# An antibody Fv against a Spo0A-like protein

The target is the sporulation initiation factor Spo0A-like protein of Frisingicoccus, or possibly one domain of it: MMSTLELKIREILLQARISKAYKGYPFLEYAIYLVIENESRLCHIYNEVYVKVAEHFGVAPTAVEKNLRTLRDAFWQNSGYEYFKEQCGVILYNRPFPREIIEILAEQVEKEMRKEQQ

The starting design is an antibody Fv, heavy chain followed by light chain: VH: EVQLQQSGPELEKPGASVKISCMASGYTSTFDIINWVKQSNGKSLEWIGNINMDNDYPRYNQKFKDKATLTVDKSSSTAYMQLKSLTSEDSAVYYCARTVFIGIPLKVIEYWGQGTSVTVSS VL: DIVMTQSPATLSVTPGDRVSLSCRASQSIGNSLHWYQQKSHESPRLLIKYASETVIPSRFSGSGSGSDFTLSINSVEPEDVGVYYCQNDYTIPYTFGSGTKLEIK

Predicted starting complex, target first:
Amino acid sequence: MMSTLELKIREILLQARISKAYKGYPFLEYAIYLVIENESRLCHIYNEVYVKVAEHFGVAPTAVEKNLRTLRDAFWQNSGYEYFKEQCGVILYNRPFPREIIEILAEQVEKEMRKEQQ
Amino acid sequence: EVQLQQSGPELEKPGASVKISCMASGYTSTFDIINWVKQSNGKSLEWIGNINMDNDYPRYNQKFKDKATLTVDKSSSTAYMQLKSLTSEDSAVYYCARTVFIGIPLKVIEYWGQGTSVTVSS
Amino acid sequence: DIVMTQSPATLSVTPGDRVSLSCRASQSIGNSLHWYQQKSHESPRLLIKYASETVIPSRFSGSGSGSDFTLSINSVEPEDVGVYYCQNDYTIPYTFGSGTKLEIK
């Protein structure tokens, strides 16, 4: 059974055209959840996000980081710039770090959740 | 249906090693994690660690890191736990148990093997 | 490590009683707590996940969040005899309470 938050995260990933076929997809989902739970985790991304994602899925933290970078590259090549500009109101001048994608998408999820609770 | 079949009872001498198997069958998820739990005196439960069947990546409770070694044989869907330097304190029932992922952030240890009794003679 | 404290250690009851079993965590774990039942000579069996979600509709219910949790049995039956464990799922090492043994008088 999926929570309202989980459904919103998946909806936003779909709108951003982030494919479930990437190994990094579940890592990104959970990373977004962790940042929504505690946004200060962005200040120590490796220990507060990547290590926790790795523990949750039973993988090495370096595998989390690697697969998120692969997903970042695919996102930037496809339509990620347009999605951030049109849907999130964010203009990126350079290819983002995975942390920046996590931060922007977490903020978008929270924004959409607030709208639906009005 | 998920099933975990463990190897049979072990009787060993102090100082020996033993290797317990746990064969998984049935439903598998994208992440296939097997946990190991020690039950002492028929009551006390302690998490030993877990291992991802797909990438052979173990994690340990620090209490057990020098006692237990977790491995997998992916081709036979079998997880193993080796206990070394056995003492009478290692006499217990050992369970393997599978993590089930039910969504973000939800997971739970749900399916348990039948248990393997290890007896260390004095 | 997060210490899980269960009380009482043993609970002797009459069939039909409504009973409550307590579990306290040494720090807040949100709702990351599960309840297991272990009958004599059997493996543990999951009853309640995430504090309150019943695995199978039954006489069992769970409540609580943070550090204080309760397992309730609406009307105890003889088949409920066994040991009940709470388990922290918040962070590794995952830890279990020492158990509450349920007995019929």
């Amino acid at each position: 059974m999926m929570s309202t938050l989980e459904l919103k995260i998946r909806e936003i990933l779909l709108q951003a055209r982030i494919s479930k076929a990437y190994k990094g997809y579940p890592f990104l989902e959970y990373a977004i959840y962790l940042v929504i739970e505690n946004e200060s985790r962005l200040c120590h991304i490796y220990n507060e996000v990547y290590v926790k994602v790795a523990e949750h899925f039973g993988v090495a933290p370096t595998a989390v980081e690697k697969n998120l970078r692969t997903l970042r590259d695919a996102f930037w090549q496809n339509s990620g710039y347009e999605y951030f500009k049109e849907q999130c109101g964010v203009i990126l001048y350079n290819r983002p770090f995975p942390r920046e994608i996590i931060e922007i998408l977490a903020e978008q999820v929270e924004k959409e959740m607030r709208k639906e609770q009005q | 249906e998920v099933q975990l079949q463990q190897s049979g009872p072990e009787l060993e001498k102090p100082g020996a090693s033993v290797k317990i198997s746990c064969m998984a069958s049935g439903y598998t998820s994208t992440f296939d994690i097997i946990n190991w739990v020690k039950q002492s005196n028929g009551k006390s439960l302690e998490w030993i660690g877990n291992i991802n069947m797909d990438n052979d990546y173990p994690r340990y409770n620090q209490k057990f890191k020098d006692k237990a070694t977790l491995t997998v044989d992916k081709s036979s869907s079998t997880a193993y736990m080796q206990l070394k330097s056995l003492t009478s304190e290692d006499s217990a029932v050992y369970y393997c148990a599978r993590t089930v992922f039910i969504g973000i952030p939800l997971k739970v240890i749900e399916y348990w093997g039948q248990g393997t009794s290890v007896t260390v003679s004095s | 490590d997060i210490v899980m404290t269960q009380s009482p250690a043993t609970l002797s009851v009459t069939p039909g009683d409504r009973v409550s079993l307590s579990c306290r965590a040494s720090q807040s774990i949100g709702n990351s707590l599960h309840w297991y039942q272990q009958k004599s000579h059997e493996s543990p069996r999951l009853l309640i996940k995430y504090a309150s979600e019943t695995v199978i509709p039954s006489r069992f219910s769970g409540s609580g969040s943070g550090s204080d949790f309760t397992l309730s049995i609406n009307s105890v039956e003889p088949e409920d005899v066994g040991v009940y464990y709470c388990q922290n799922d918040y962070t590794i090492p995952y830890t279990f309470g020492s158990g509450t043994k349920l007995e019929i008088k």

The site comprises helical target residues, among them E6, P26, F27, E29, Y30, Y33 and A54 to F57, and the loop G58 to A60. Heavy-chain CDR-H1 and CDR-H3 lie against the helices, CDR-H2 meets the loop, and light-chain CDR-L3 reaches target E55. Numbering is sequential along each chain, not by an antibody scheme.

None of these binders has been made or assayed, and all structures and outcomes are computed. Each mutant is built on and compared with the working design, the best so far.

## The target loop and neighboring helix

The first mutant changes Y to M at heavy-chain position 57 and is a poorer predicted binder. Methionine covers target V59 and A60 as tyrosine does, but hydrogen bonds disappear between heavy-chain R59 and the target A54 backbone, and between the light-chain I92 backbone and target E55. A flexible chain may brace this region less well than a ring. Y57 stays.

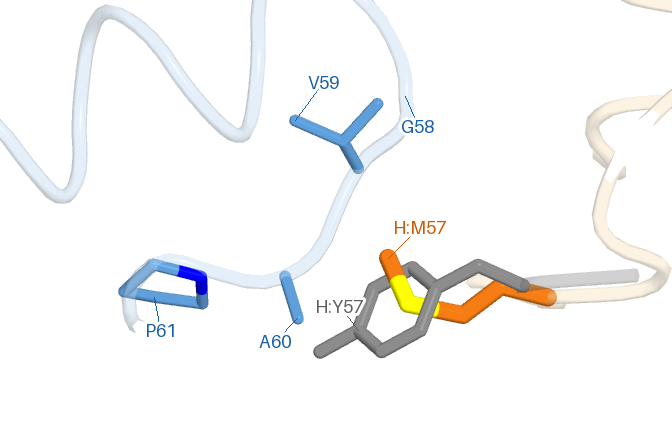
Heavy-chain Y to M at position 57 beside target G58 to P61, with the old side chain gray, the new one orange and target residues blue. Here and below, any dashes link polar atoms that lie close in one sampled model; the discussion ignores those that don't recur across predictions.

Changing F to D at heavy-chain position 101 and I to E at light-chain position 92 is expected to reduce affinity greatly. No reliable bound structure emerges, so the new contacts are unknown. Originally F101 rests on target H56 and F57, and I92 on target E55. Losing aromatic contact and bringing like charges together are both plausible costs, and neither mutation is kept.

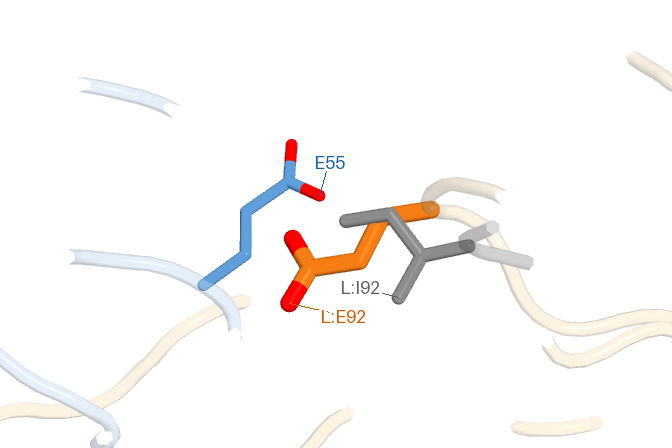
Light-chain I to E at position 92, with target E55.

The next mutant combines heavy-chain I to S at position 33 and F to M at position 101 with light-chain E to I at position 53. It is far inferior by the score and is discarded. Its placement is too uncertain to interpret. The original I33 and F101 both touch target F57, while E53 touches target M1, so thinning the hydrophobic cover of F57 is one possible cause.

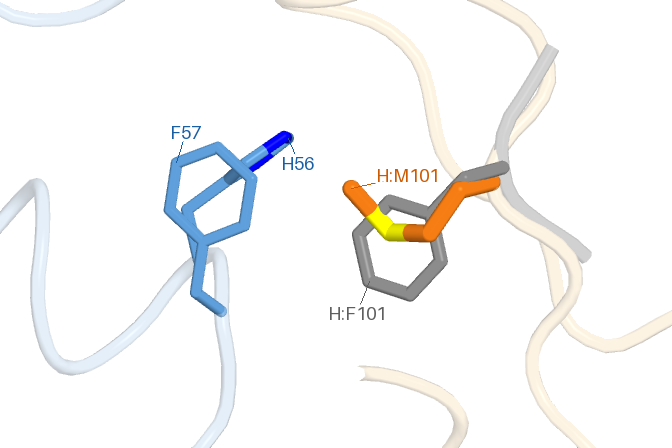
Heavy-chain F to M at position 101, with target H56 and F57.

With Y to L at position 57 and R to W at position 59, both in the heavy chain, the Fv is predicted to bind more weakly. Leucine still meets target V59 and A60. Tryptophan lies against target A54 and E55 but lacks arginine's hydrogen bonds to the A54 and V59 backbone. Heavy-chain F31 also leaves target P26, and light-chain I92 loses its bond to E55. Nonpolar contact apparently does not compensate, and the working design stands.

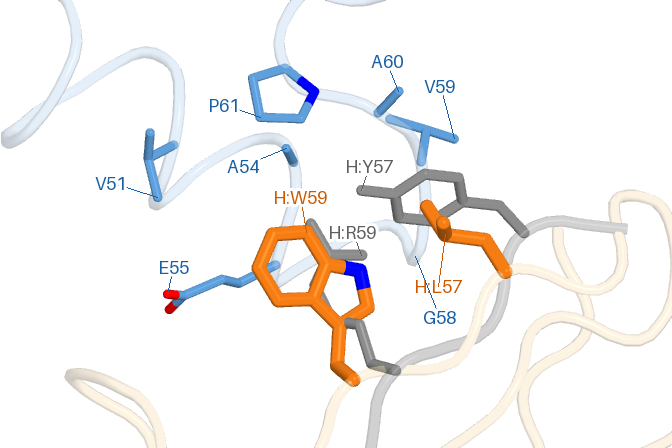
Heavy-chain R to W at position 59 and Y to L at position 57, with target V51, A54, E55 and G58 to P61.

## The rim near target E55 and G58

Heavy-chain N to A at position 55 and G to S at position 103, together with light-chain I to L at position 92, give a better predicted binder. Position 55 only grazes target G58 and V59, before and after. S103 brushes target M1 as well as E6. L92 keeps contact with target E55 but drops the backbone hydrogen bond, and heavy-chain N52 loses its bond to target G58. These contacts do not explain the gain. All three mutations enter the working design.

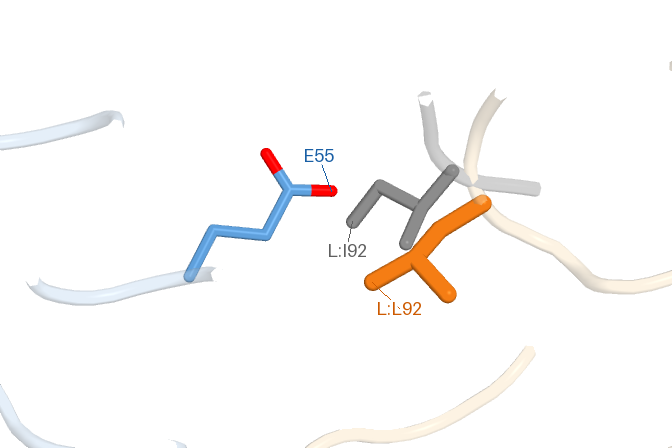
Light-chain I to L at position 92, with target E55.

A lone mutation, N to L at heavy-chain position 52, yields a much poorer predicted binder, with no dependable docked arrangement. Asparagine sits against target G58 and hydrogen-bonds to the F57 backbone. Leucine is similar in size but cannot make that bond, which suggests that this exposed backbone needs a polar partner. N52 is retained.

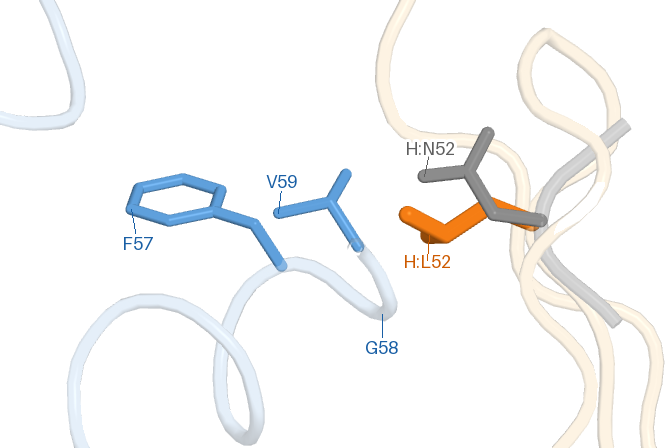
Heavy-chain N to L at position 52, laid onto the earlier design's pose, with target F57, G58 and V59.

Replacing L with S at light-chain position 92 leaves predicted affinity about the same. Leucine's packing against target E55 gives way to hydrogen bonds from serine's backbone and side chain, and light-chain Y94 also bonds to E55. Polar and nonpolar contacts seem interchangeable here, perhaps because solvent competes for the glutamate. L92 remains.

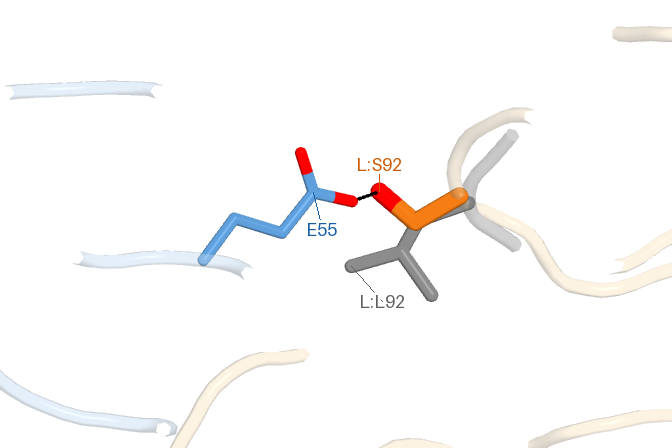
Light-chain L to S at position 92, with target E55.

The mutant with Y to H at heavy-chain position 57 is about level by the score. Histidine keeps target V59 and A60 and adds G58, while heavy-chain R59 loses its backbone hydrogen bonds and its contact with target E55. Given the methionine result, a flat ring seems to suit position 57, and the R59 bonds appear not to be indispensable. The working design keeps tyrosine.

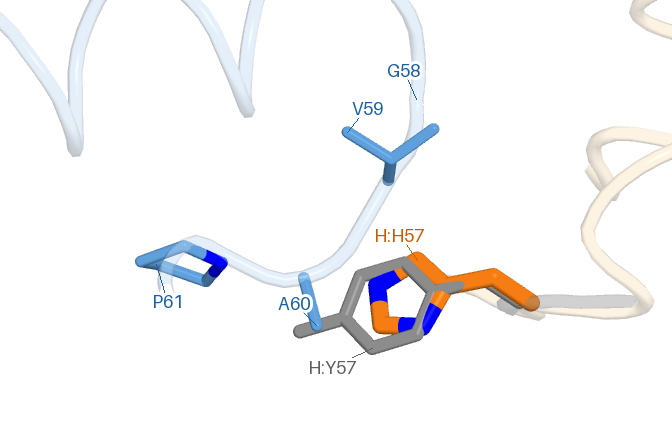
Heavy-chain Y to H at position 57, with target G58 to P61.

## CDR-H3 and the helical face

Mutating P to Y at heavy-chain position 105 and T to N at light-chain position 91 is expected to enhance affinity. Proline touches target Y30 and Y33, whereas tyrosine also reaches E6, I9 and E29. Heavy-chain I104 shifts from target E6 and Y33 toward F57, its backbone now bonding to H56. Light-chain position 91 has no lasting target contact in either form, so the broader ring is the likelier contributor, though it is not tested alone. Both mutations are carried forward.

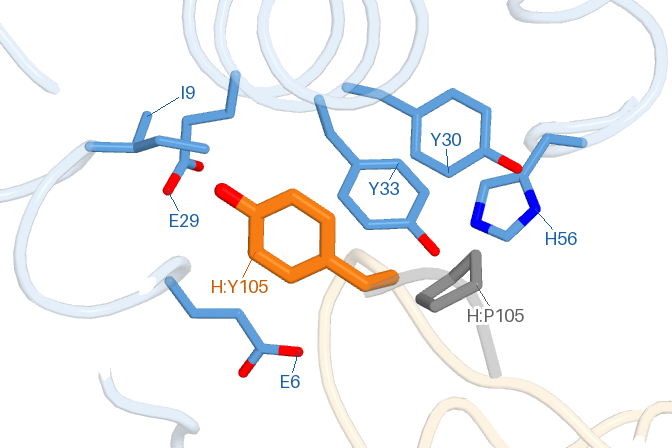
Heavy-chain P to Y at position 105, with target E6, I9, E29, Y30, Y33 and H56.

With I to H at heavy-chain position 104, the Fv is predicted to bind more tightly. Isoleucine lies against target E29, Y30 and F57. Histidine keeps F57 and the backbone bond to H56, exchanges Y30 for P26, and hydrogen-bonds to E29. Heavy-chain S103 gains a bond to target E6 as well. A ring that both packs and donates a hydrogen bond appears to fit this partly acidic patch. H104 joins the working design.

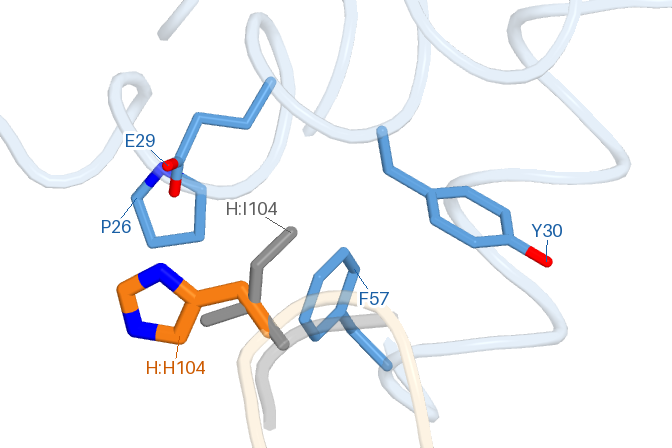
Heavy-chain I to H at position 104, with target P26, E29, Y30 and F57.

Three heavy-chain mutations, I to L at position 33, F to Y at position 101 and H to Y at position 104, make a mutant that is inferior by the score. L33 loses target F57 and only skims H56 and G58. Y101 keeps its packing and adds a bond to the target H56 backbone. Y104 gains target Y25 but gives up the E29 bond, and heavy-chain S103 no longer bonds to E6. The losses may outweigh the additions, and none of the three is adopted.

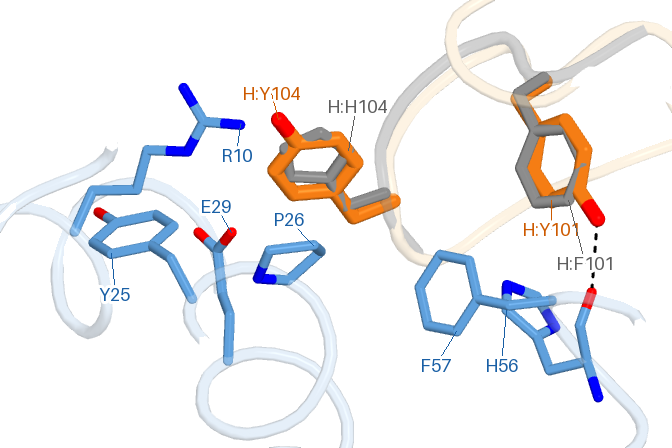
Heavy-chain H to Y at position 104 and F to Y at position 101, with target R10, Y25, P26, E29, H56 and F57.

## Hydrogen bonds to the target backbone

Heavy-chain R to K at position 59 and S to N at position 103 are together expected to reduce affinity. Lysine preserves the charge but scarcely reaches target E55, losing arginine's packing and its bonds to the A54 and V59 backbone. N103 keeps the bond to target E6 and adds contact with M2. The lysine is thus the more likely cause, and both mutations are set aside.

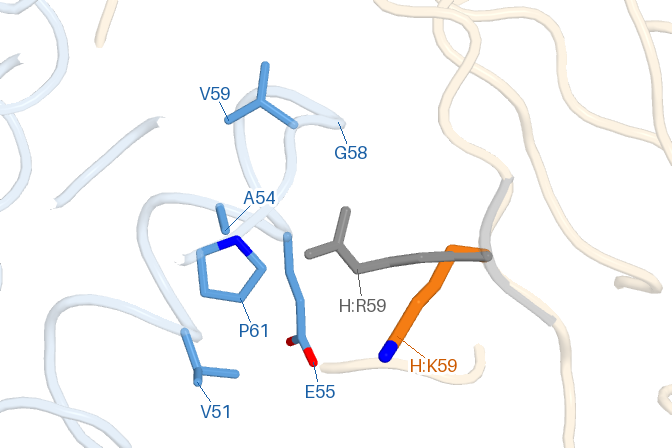
Heavy-chain R to K at position 59, with target V51, A54, E55, G58, V59 and P61.

Predicted binding is essentially unchanged by R to Y at heavy-chain position 59 with Y to L at light-chain position 90. Y59 covers target A54, E55 and G58 and preserves the V59 backbone bond, while heavy-chain A55 settles against V59. Light-chain position 90 loses only a faint contact with target R41. Positive charge therefore seems unnecessary at heavy-chain position 59. The working design stays as it is.

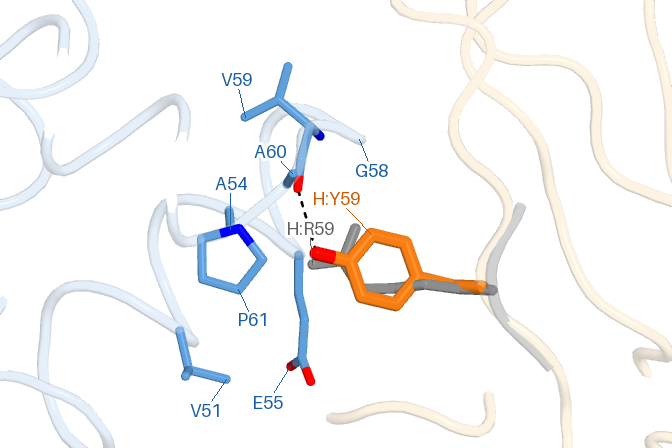
Heavy-chain R to Y at position 59, with target V51, A54, E55 and G58 to P61.

A mutant with heavy-chain N to A at position 52 and H to M at position 104, plus light-chain L to F at position 92, is predicted to bind far more weakly. A52 still touches target G58 but cannot reproduce the backbone bonds that N52 makes to F57 and, by this stage, to G58 again. M104 loses target P26 and merely packs against E29. F92 lies on target E55 as leucine does. New contacts from heavy-chain A55 to target V59 and Y57 to P61 apparently cannot offset the missing hydrogen bonds, and the mutant is dropped.

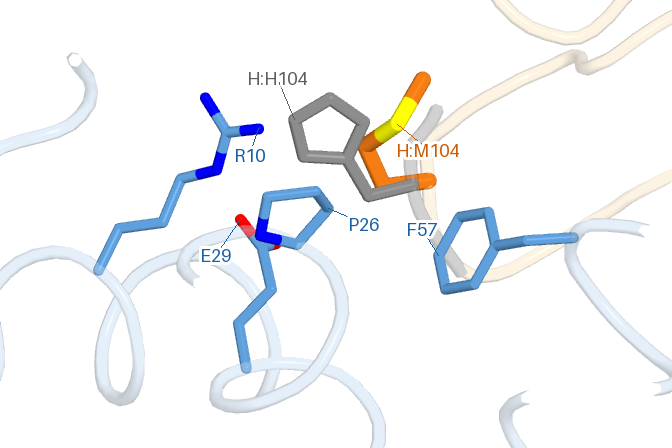
Heavy-chain H to M at position 104, with target R10, P26, E29 and F57.

## The resulting interface

The best design overall carries heavy-chain A55, S103, H104 and Y105 and light-chain N91 and L92: VH: EVQLQQSGPELEKPGASVKISCMASGYTSTFDIINWVKQSNGKSLEWIGNINMDADYPRYNQKFKDKATLTVDKSSSTAYMQLKSLTSEDSAVYYCARTVFISHYLKVIEYWGQGTSVTVSS VL: DIVMTQSPATLSVTPGDRVSLSCRASQSIGNSLHWYQQKSHESPRLLIKYASETVIPSRFSGSGSGSDFTLSINSVEPEDVGVYYCQNDYNLPYTFGSGTKLEIK

It is a far better predicted binder than the starting Fv, and its interface is modelled with confidence.

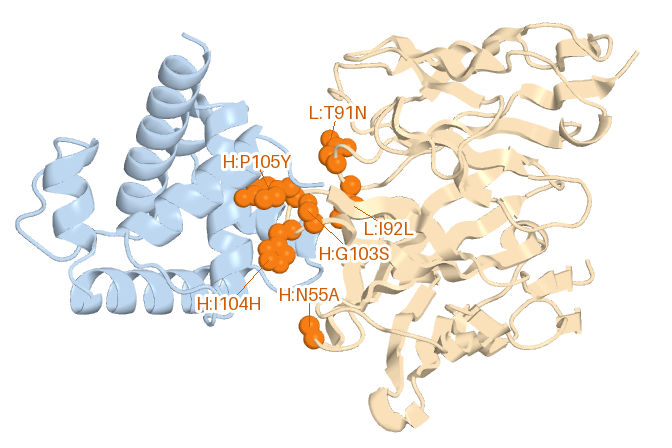
The whole final complex, with the target pale blue, the binder pale orange and side chains that differ from the start as orange spheres.

The predictions favor enclosing target F57 with heavy-chain F31, I33, F101 and H104, and pairing the adjacent backbone with a compact polar amide, heavy-chain N52. On the helical face they favor a hydrogen-bonding ring at heavy-chain position 104 and a broad aromatic at 105, both bonded to target E29 in the final model, with S103 engaging E6. At the loop, heavy-chain position 57 suits an aromatic ring, and 59 a long hydrogen-bond donor such as arginine or tyrosine. Light-chain position 92 accepts leucine or serine.

The clearest things to avoid are leucine at heavy-chain position 52 and methionine at 57. Combined mutants also argue, less directly, against alanine at heavy-chain position 52, lysine or tryptophan at 59, weakening the cover of target F57, losing the bond to E29, and placing an acid beside E55.